Mutating a minibinder against a fungal glutathione transferase

The target was a glutathione transferase from the leotiomyceta fungi, possibly a single domain of the protein. Its binding site was mostly helical, combining aromatic and aliphatic side chains with many charged ones.

Target sequence: MPAFTLYGARGSTNTDRVRLTLAEGDFTDYELVFLNLQKGEQKTQEHTKRHPWGKIPVLTLPDGFTLYESRAICKYLAKKYSFPLSPPDSDFKAAALFDQAQCTEMSYFAEPAGRISFEIFAKKFIGLPPDEAVVSDALRSVEMFFDVAEGLLHDREYMAGNDFTLVDIY

The binder had 71 residues and met the target mainly through its first and third helices.

Starting sequence: GRFRWLIKVLKRRVKFYEKDVEENPDDAKASAKALKDNKKALDLAKKISSGEDDTDEAVEKLYKMVAHVHQ

In silico complex, binder last:
């Protein structure tokens, strides 16, 4: 029996965030179940029992424990299986700086990146032109993220410090 | 060099997707697209870093590519 089940979707970057984390930890003792998003399998009653927002990925344990949010799943796995991808909780300053880096990635990169991806790539798939004002604004935000990051990386190897961590995967 | 960190991150993603394509031939279409997109971002990041293509247009294109492969 595998250690856990990961429910996801093919081509999902959120699913792949977890898969990348497991690969970095060299961990293979899990079952991967792909839902068909085009058929709406993520919105069925069966799956909404696992993820109340009807999204992927979701991790389930044999004992019934269920966890969603790809970044939360990655942290859980890295701590449970001792992947060298997060600082120990007992190092309060390192843990705080890791949390700061995660919040920074979500606020200053993931948010504007999502706007760019939707306008340029998602809209292209359905034949709509991008909203150039939205794209321009989001690009300024991403540029700011990289400008700040380059400055911080002058004095450190990776986004959360001198060690490669989950934030660098995200 | 500029984008030193991003290049390291993208190299790891490319390696992951190369293995994914090799090991999952039945699902290779999604993995092959992810590999292609991440390789394009990596190649452009390397060109900008080396000074080969360091225009503002190249950097803007890189930001769009990186946004795509992380979303």
């Amino acid at each position: 029996m595998p250690a856990f089940t990961l429910y996801g979707a093919r081509g999902s970057t959120n699913t792949d965030r977890v898969r990348l984390t497991l690969a970095e930890g060299d961990f293979t003792d899990y079952e991967l179940v792909f839902l068909n998003l085009q058929k709406g399998e993520q919105k069925t009653q069966e799956h909404t029992k696992r993820h109340p927002w009807g999204k992927i990925p979701v991790l389930t344990l044999p004992d019934g424990f269920t966890l969603y949010e790809s970044r939360a799943i990655c942290k859980y796995l890295a701590k449970k299986y001792s992947f060298p991808l997060s600082p120990p909780d007992s190092d309060f300053k390192a843990a705080a700086l890791f949390d700061q880096a995660q919040c920074t990635e979500m606020s200053y990169f993931a948010e504007p990146a999502g706007r760019i991806s939707f306008e340029i790539f998602a809209k292209k798939f359905i034949g709509l032109p991008p909203d150039e004002a939205v794209v321009s604004d989001a690009l300024r935000s991403v540029e700011m993220f990289f400008d700040v990051a380059e400055g911080l990386l002058h004095d450190r190897e990776y986004m959360a410090g001198n060690d490669f961590t989950l934030v660098d995967i995200y | 060099g500029r984008f030193r960190w991003l290049i390291k991150v993208l190299k790891r993603r490319v390696k992951f997707y190369e293995k994914d394509v090799e090991e999952n031939p039945d699902d290779a279409k999604a993995s092959a697209k992810a590999l292609k997109d991440n390789k394009k971002a990596l190649d452009l990041a390397k060109k900008i870093s080396s000074g080969e293509d360091d225009t503002d247009e190249a950097v803007e294109k890189l930001y769009k590519m990186v946004a795509h492969v992380h979303q």

All structures and binding outcomes here were computed, and none was measured.

Step 1. When p.Arg13Met/p.Lys64Ile was put into the binder, predicted affinity fell sharply. In helix 1, Arg13 had rested against target Leu20, which methionine only grazed. In helix 3, Ile64 kept the lysine's contact with target Ile120 but traded Leu139 for Ile116 and Phe121. The added hydrophobic contact evidently did not compensate, though neither mutation could be blamed alone. The starting sequence remained the working design.

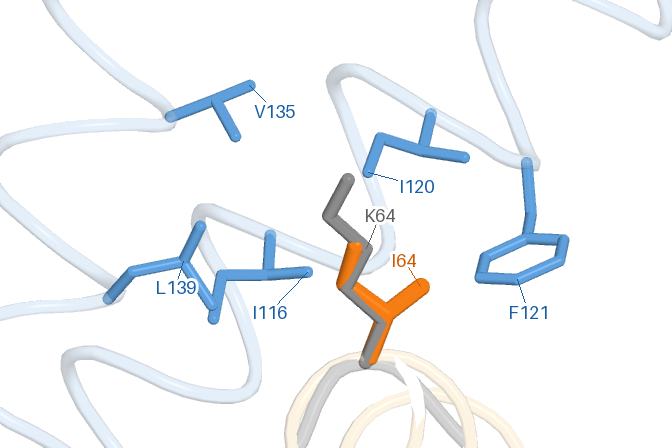
Binder p.Lys64Ile near target Ile116, Ile120, Phe121 and Leu139, with the old side chain gray, the new one orange and target residues blue. Dashes in these pictures mark polar contacts in a single prediction; the description keeps to bonds found in a majority of the models.

Step 2. For binding, p.Arg13Pro was predicted to be detrimental, and it was dropped. Proline still touched target Leu20, but the binder's distant Gln71 lost contacts with target Ala110, Ala113 and Gly114. Proline lacks the amide hydrogen that a helix needs, so it may have distorted helix 1 and shifted the binder.

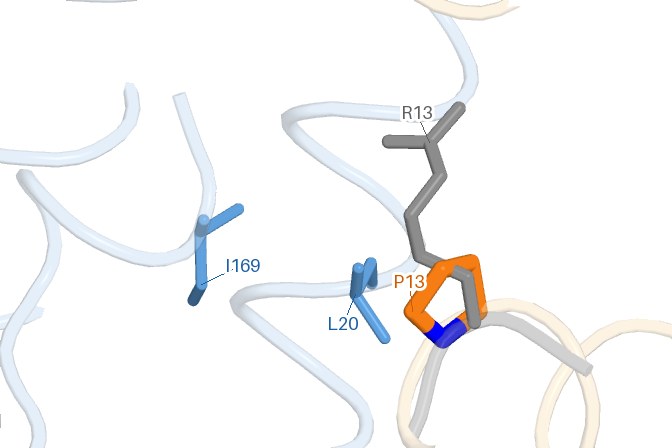
Binder p.Arg13Pro beside target Leu20 and Ile169.

Step 3. The p.Ala30Val variant was expected to bind about as strongly as the working design and was not kept. Both side chains lay against target Arg10 from helix 2, and valine's extra bulk found no new partner.

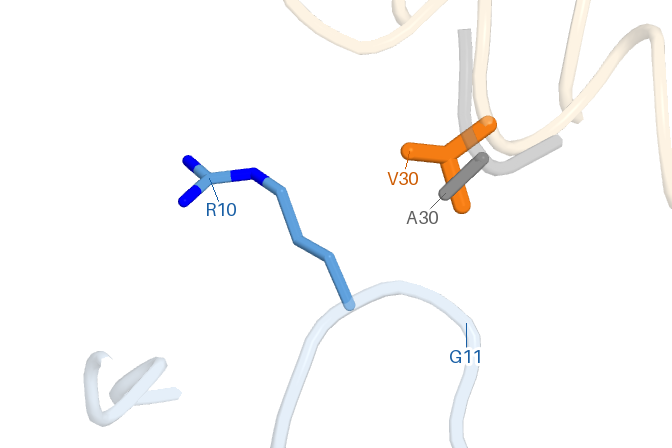
Binder p.Ala30Val beside target Arg10 and Gly11.

Step 4. With p.Gln71Ser in the binder, predicted affinity rose. The C-terminal glutamine had lain across target Ala113, Gly114 and Ser117 and hydrogen-bonded to the backbone of Ala110. Serine replaced these contacts with a hydrogen bond to the backbone of target Ala113, while its own backbone still bonded to target Thr13. A short polar side chain may have fitted more easily against this helix. The mutation entered the working design.

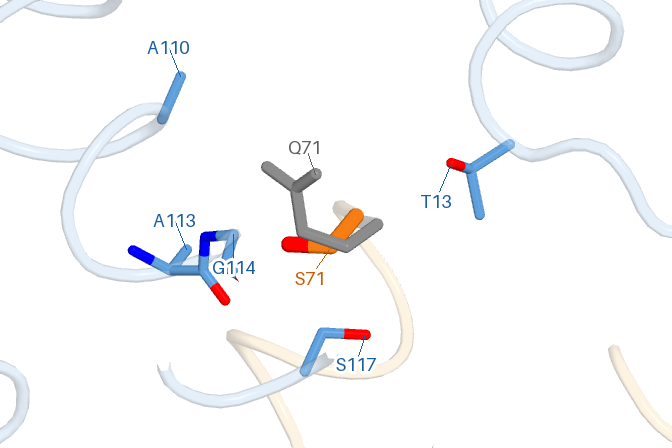
Binder p.Gln71Ser among target Thr13, Ala110, Ala113, Gly114 and Ser117.

Step 5. The computed effect of p.Lys8Arg on binding was neutral. In helix 1, arginine preserved lysine's salt bridge to target Glu157 and its hydrogen bond to that residue's backbone, and also touched target Tyr158. Either positive side chain seemed to serve, and Lys8 stayed.

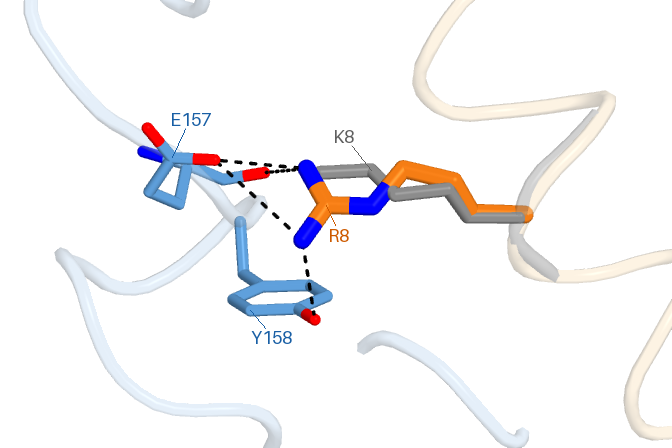
Binder p.Lys8Arg beside target Glu157 and Tyr158.

Step 6. The p.Tyr17Met/p.Asp20Asn variant was predicted to bind less strongly and was set aside. In helix 1, Tyr17 had touched and hydrogen-bonded to target Asp16, which methionine scarcely reached. Binder Asp20 had formed a salt bridge with target Arg19, where uncharged asparagine made only a hydrogen bond. Weakening these neighboring polar contacts plausibly explained the loss, although their effects were not separated.

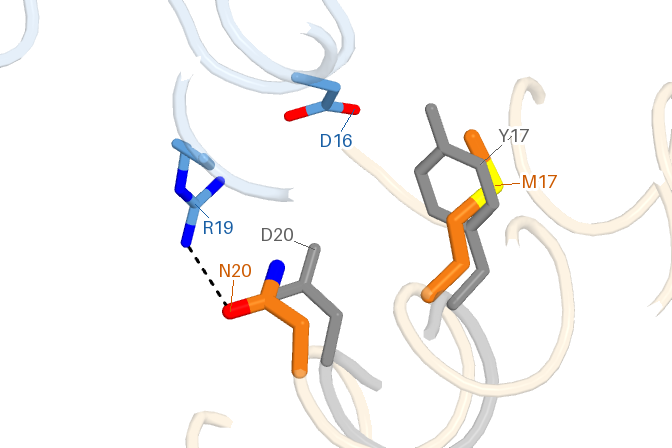
Binder p.Tyr17Met/p.Asp20Asn opposite target Asp16 and Arg19.

Step 7. Introducing p.Phe3Asn/p.Val9Arg raised the modelled affinity. In the N-terminal loop, Asn3 gave up phenylalanine's contact with target Phe146 but kept the hydrogen bond from its backbone to target Glu150. In helix 1, Val9 had only brushed target Asp168, whereas the longer arginine hydrogen-bonded to the backbone of target Tyr170. Binder Trp5 gained packing against target Phe146 and Asp168 while leaving Tyr158, and binder Arg12 exchanged its salt bridge with target Glu24 for a bond to the Asp168 backbone. Arginine's reach may have helped, but the gain could be assigned only to the pair. Both mutations joined Ser71 in the working design.

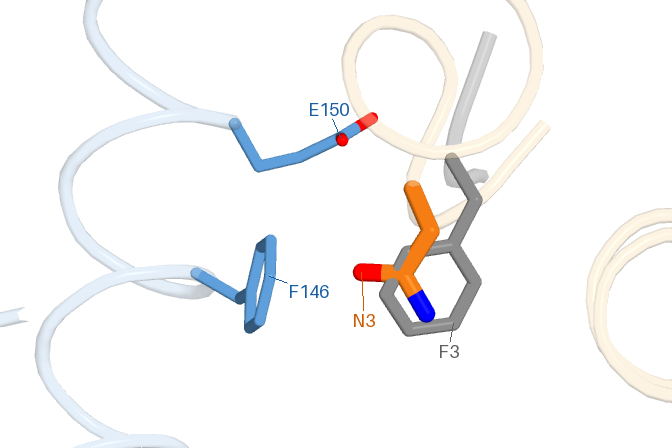
Binder p.Phe3Asn beside target Phe146 and Glu150.

Step 8. For predicted binding, p.Val66Ile was neutral, and it was not retained. In helix 3, valine had contacted target Phe109 and Phe146, while isoleucine met only Phe109. Binder Arg13 also lost the hydrogen bonds it had by then formed to the backbones of target Ile169 and Tyr170. The contacts did not explain why these losses cost so little.

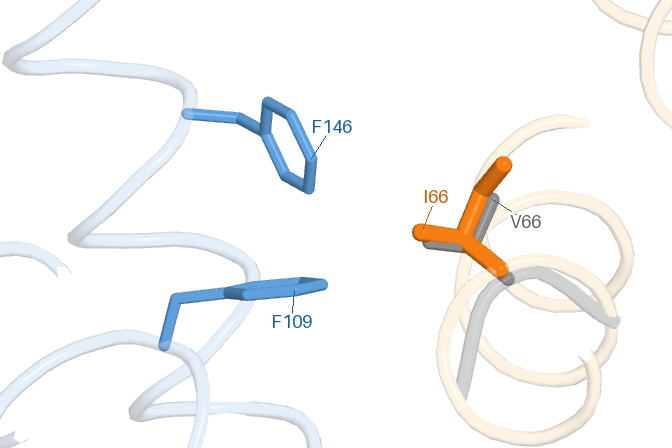
Binder p.Val66Ile beside target Phe109 and Phe146.

Step 9. The p.Val69Met variant was modelled as binding about equally well. This helix 3 position hydrogen-bonded to target Thr13 through its own backbone in both cases, which probably made the side chain less important. Contacts elsewhere were both gained and lost, and Val69 stayed.

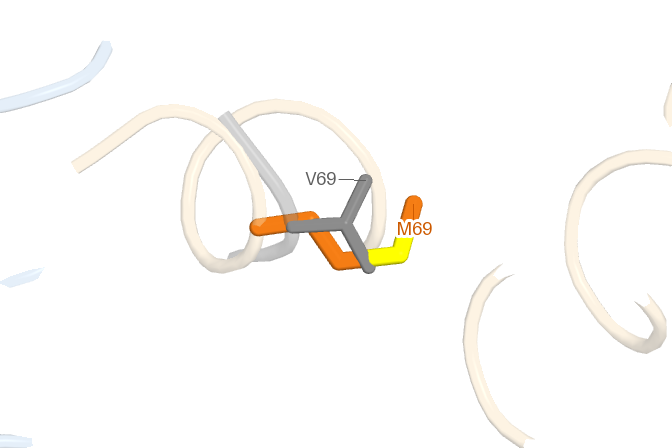
Binder p.Val69Met, with no target residue near enough to be drawn.

Step 10. When p.Lys64Glu went into the binder, predicted affinity held. Glutamate kept the contact with target Ile120 and lost that with Leu139. Neither the positive charge nor the Leu139 contact therefore seemed essential, suggesting that the fall in step 1 came from Met13, from isoleucine specifically, or from both. The working design kept Lys64.

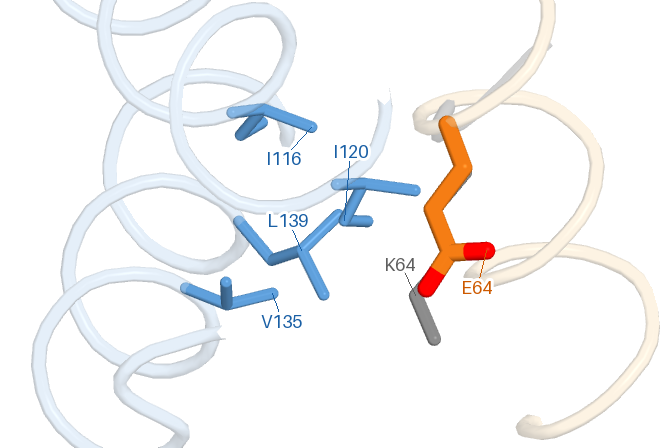
Binder p.Lys64Glu near target Ile116, Ile120, Val135 and Leu139.

Step 11. The mutation p.Glu60Asp was computed to be neutral for binding and was not carried forward. The shorter acid in helix 3 still touched target Leu139 and added a salt bridge to Arg140. That bridge may have been worth little in competition with water, or been offset as binder Arg4 lost its bond to the backbone of target Leu153.

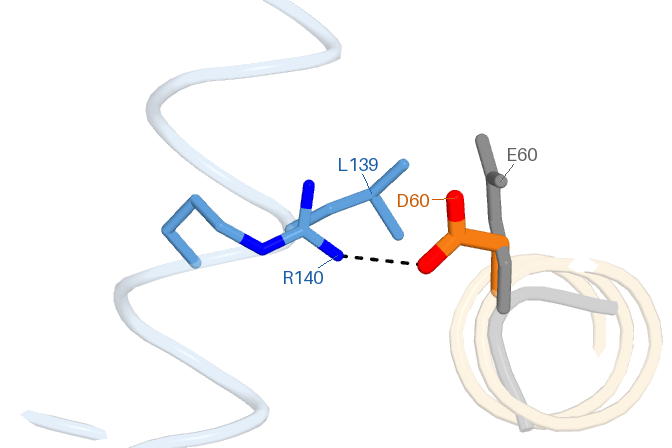
Binder p.Glu60Asp beside target Leu139 and Arg140.

Step 12. The p.His68Ala variant was expected to bind about as tightly as the working design. Histidine in helix 3 had leaned on target Phe121, while alanine made no lasting contact with the target. The contact between the rings apparently contributed little, but removing it brought no benefit, so His68 remained.

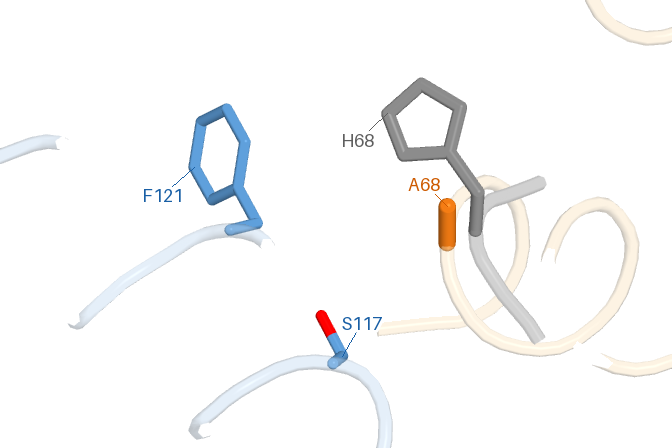
Binder p.His68Ala near target Ser117 and Phe121.

Step 13. With p.Arg2Lys, computed affinity stayed level. In the N-terminal loop, arginine had only skimmed target Glu143, Asp147 and Glu150, and lysine skimmed Glu150 alone. Neither formed a steady salt bridge with this acidic patch, and the mutation was not adopted.

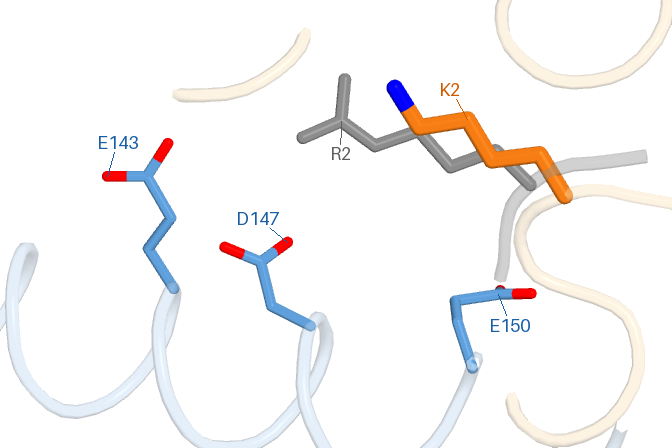
Binder p.Arg2Lys near target Glu143, Asp147 and Glu150.

Step 14. For binding, p.Arg2Glu was predicted to be neutral. The backbone of Glu2 hydrogen-bonded to target Glu150, but the two negative side chains lay close together. Bonding and repulsion may have cancelled, or charge may have mattered little at this loosely engaged position. Arg2 stayed.

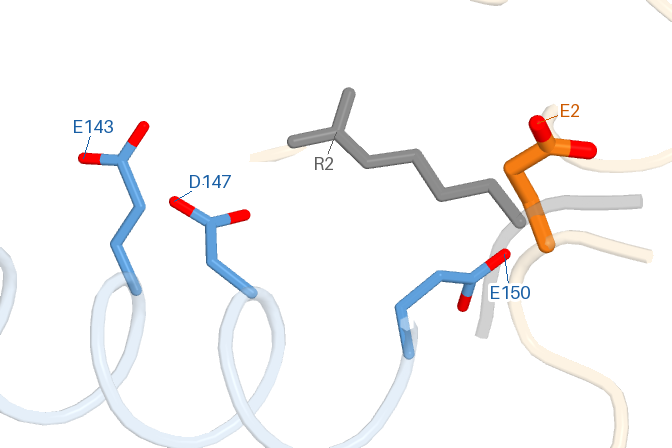
Binder p.Arg2Glu near target Glu143, Asp147 and Glu150.

Step 15. The p.Arg2Leu/p.Leu6Tyr variant was predicted to bind more weakly and was discarded. Leu2 settled against target Phe146, Glu150 and Leu153, and Tyr6 in helix 1 touched Phe146 as leucine had. However, binder Asn3 and Arg4 lost their hydrogen bonds to target Glu150 and Leu153, respectively, and binder Trp5 lost packing against target Phe146 while regaining Tyr158. The new side chains may have displaced their neighbors, though neither was tried alone.

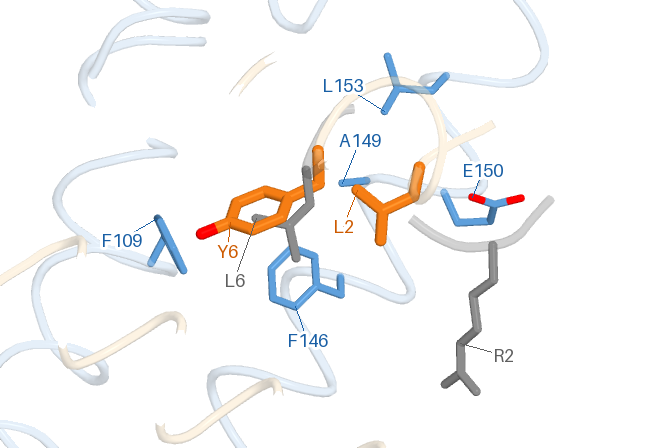
Binder p.Arg2Leu/p.Leu6Tyr near target Phe109, Phe146, Glu150 and Leu153, with the old binder overlaid on the new pose.

The best design overall carried p.Phe3Asn/p.Val9Arg/p.Gln71Ser, from steps 4 and 7. It was predicted to bind far better than the starting sequence, and its interface was modelled with confidence.

Final sequence: GRNRWLIKRLKRRVKFYEKDVEENPDDAKASAKALKDNKKALDLAKKISSGEDDTDEAVEKLYKMVAHVHS

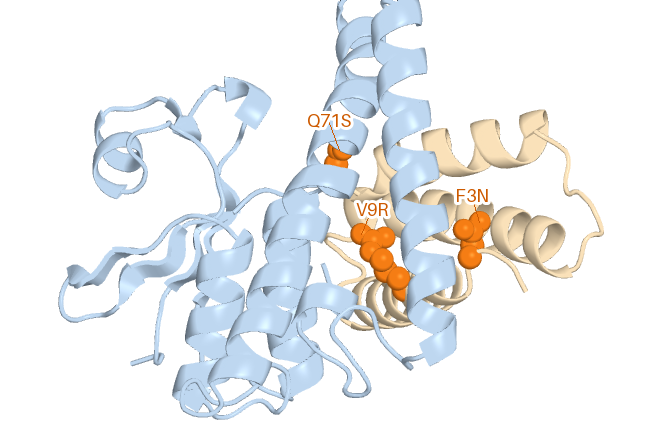
The whole final complex, with the target pale blue, the binder pale orange and side chains that differ from the start as orange spheres.

The predictions favored a hydrophobic center bordered by polar contacts. Binder Trp5, Leu6, Tyr63 and Val66 gathered around target Phe146, with Trp5 and Val66 also reaching Phe109, while binder Phe16 covered target Leu20 and Ala23. Of these, Trp5, Phe16 and Tyr63 were never mutated, so their importance rested on the structures alone.

Along binder helix 1, the favored arrangement had arginines at 9, 12 and 13 reaching the target backbone from Asp168 to Tyr170, and a positive residue at 8 facing target Glu157. Tyrosine at 17 and aspartate at 20 paired with target Asp16 and Arg19. The binder's ends did best with small polar residues: serine at 71 and, alongside Arg9, asparagine at 3. Binder positions 2, 30, 60, 64, 66, 68 and 69 tolerated the single mutations tried without predicted gain. The predictions argued against proline at 13 and against the pairs Met13 with Ile64, Met17 with Asn20, and Leu2 with Tyr6, each of which replaced at least one polar or charged side chain with a hydrophobic one.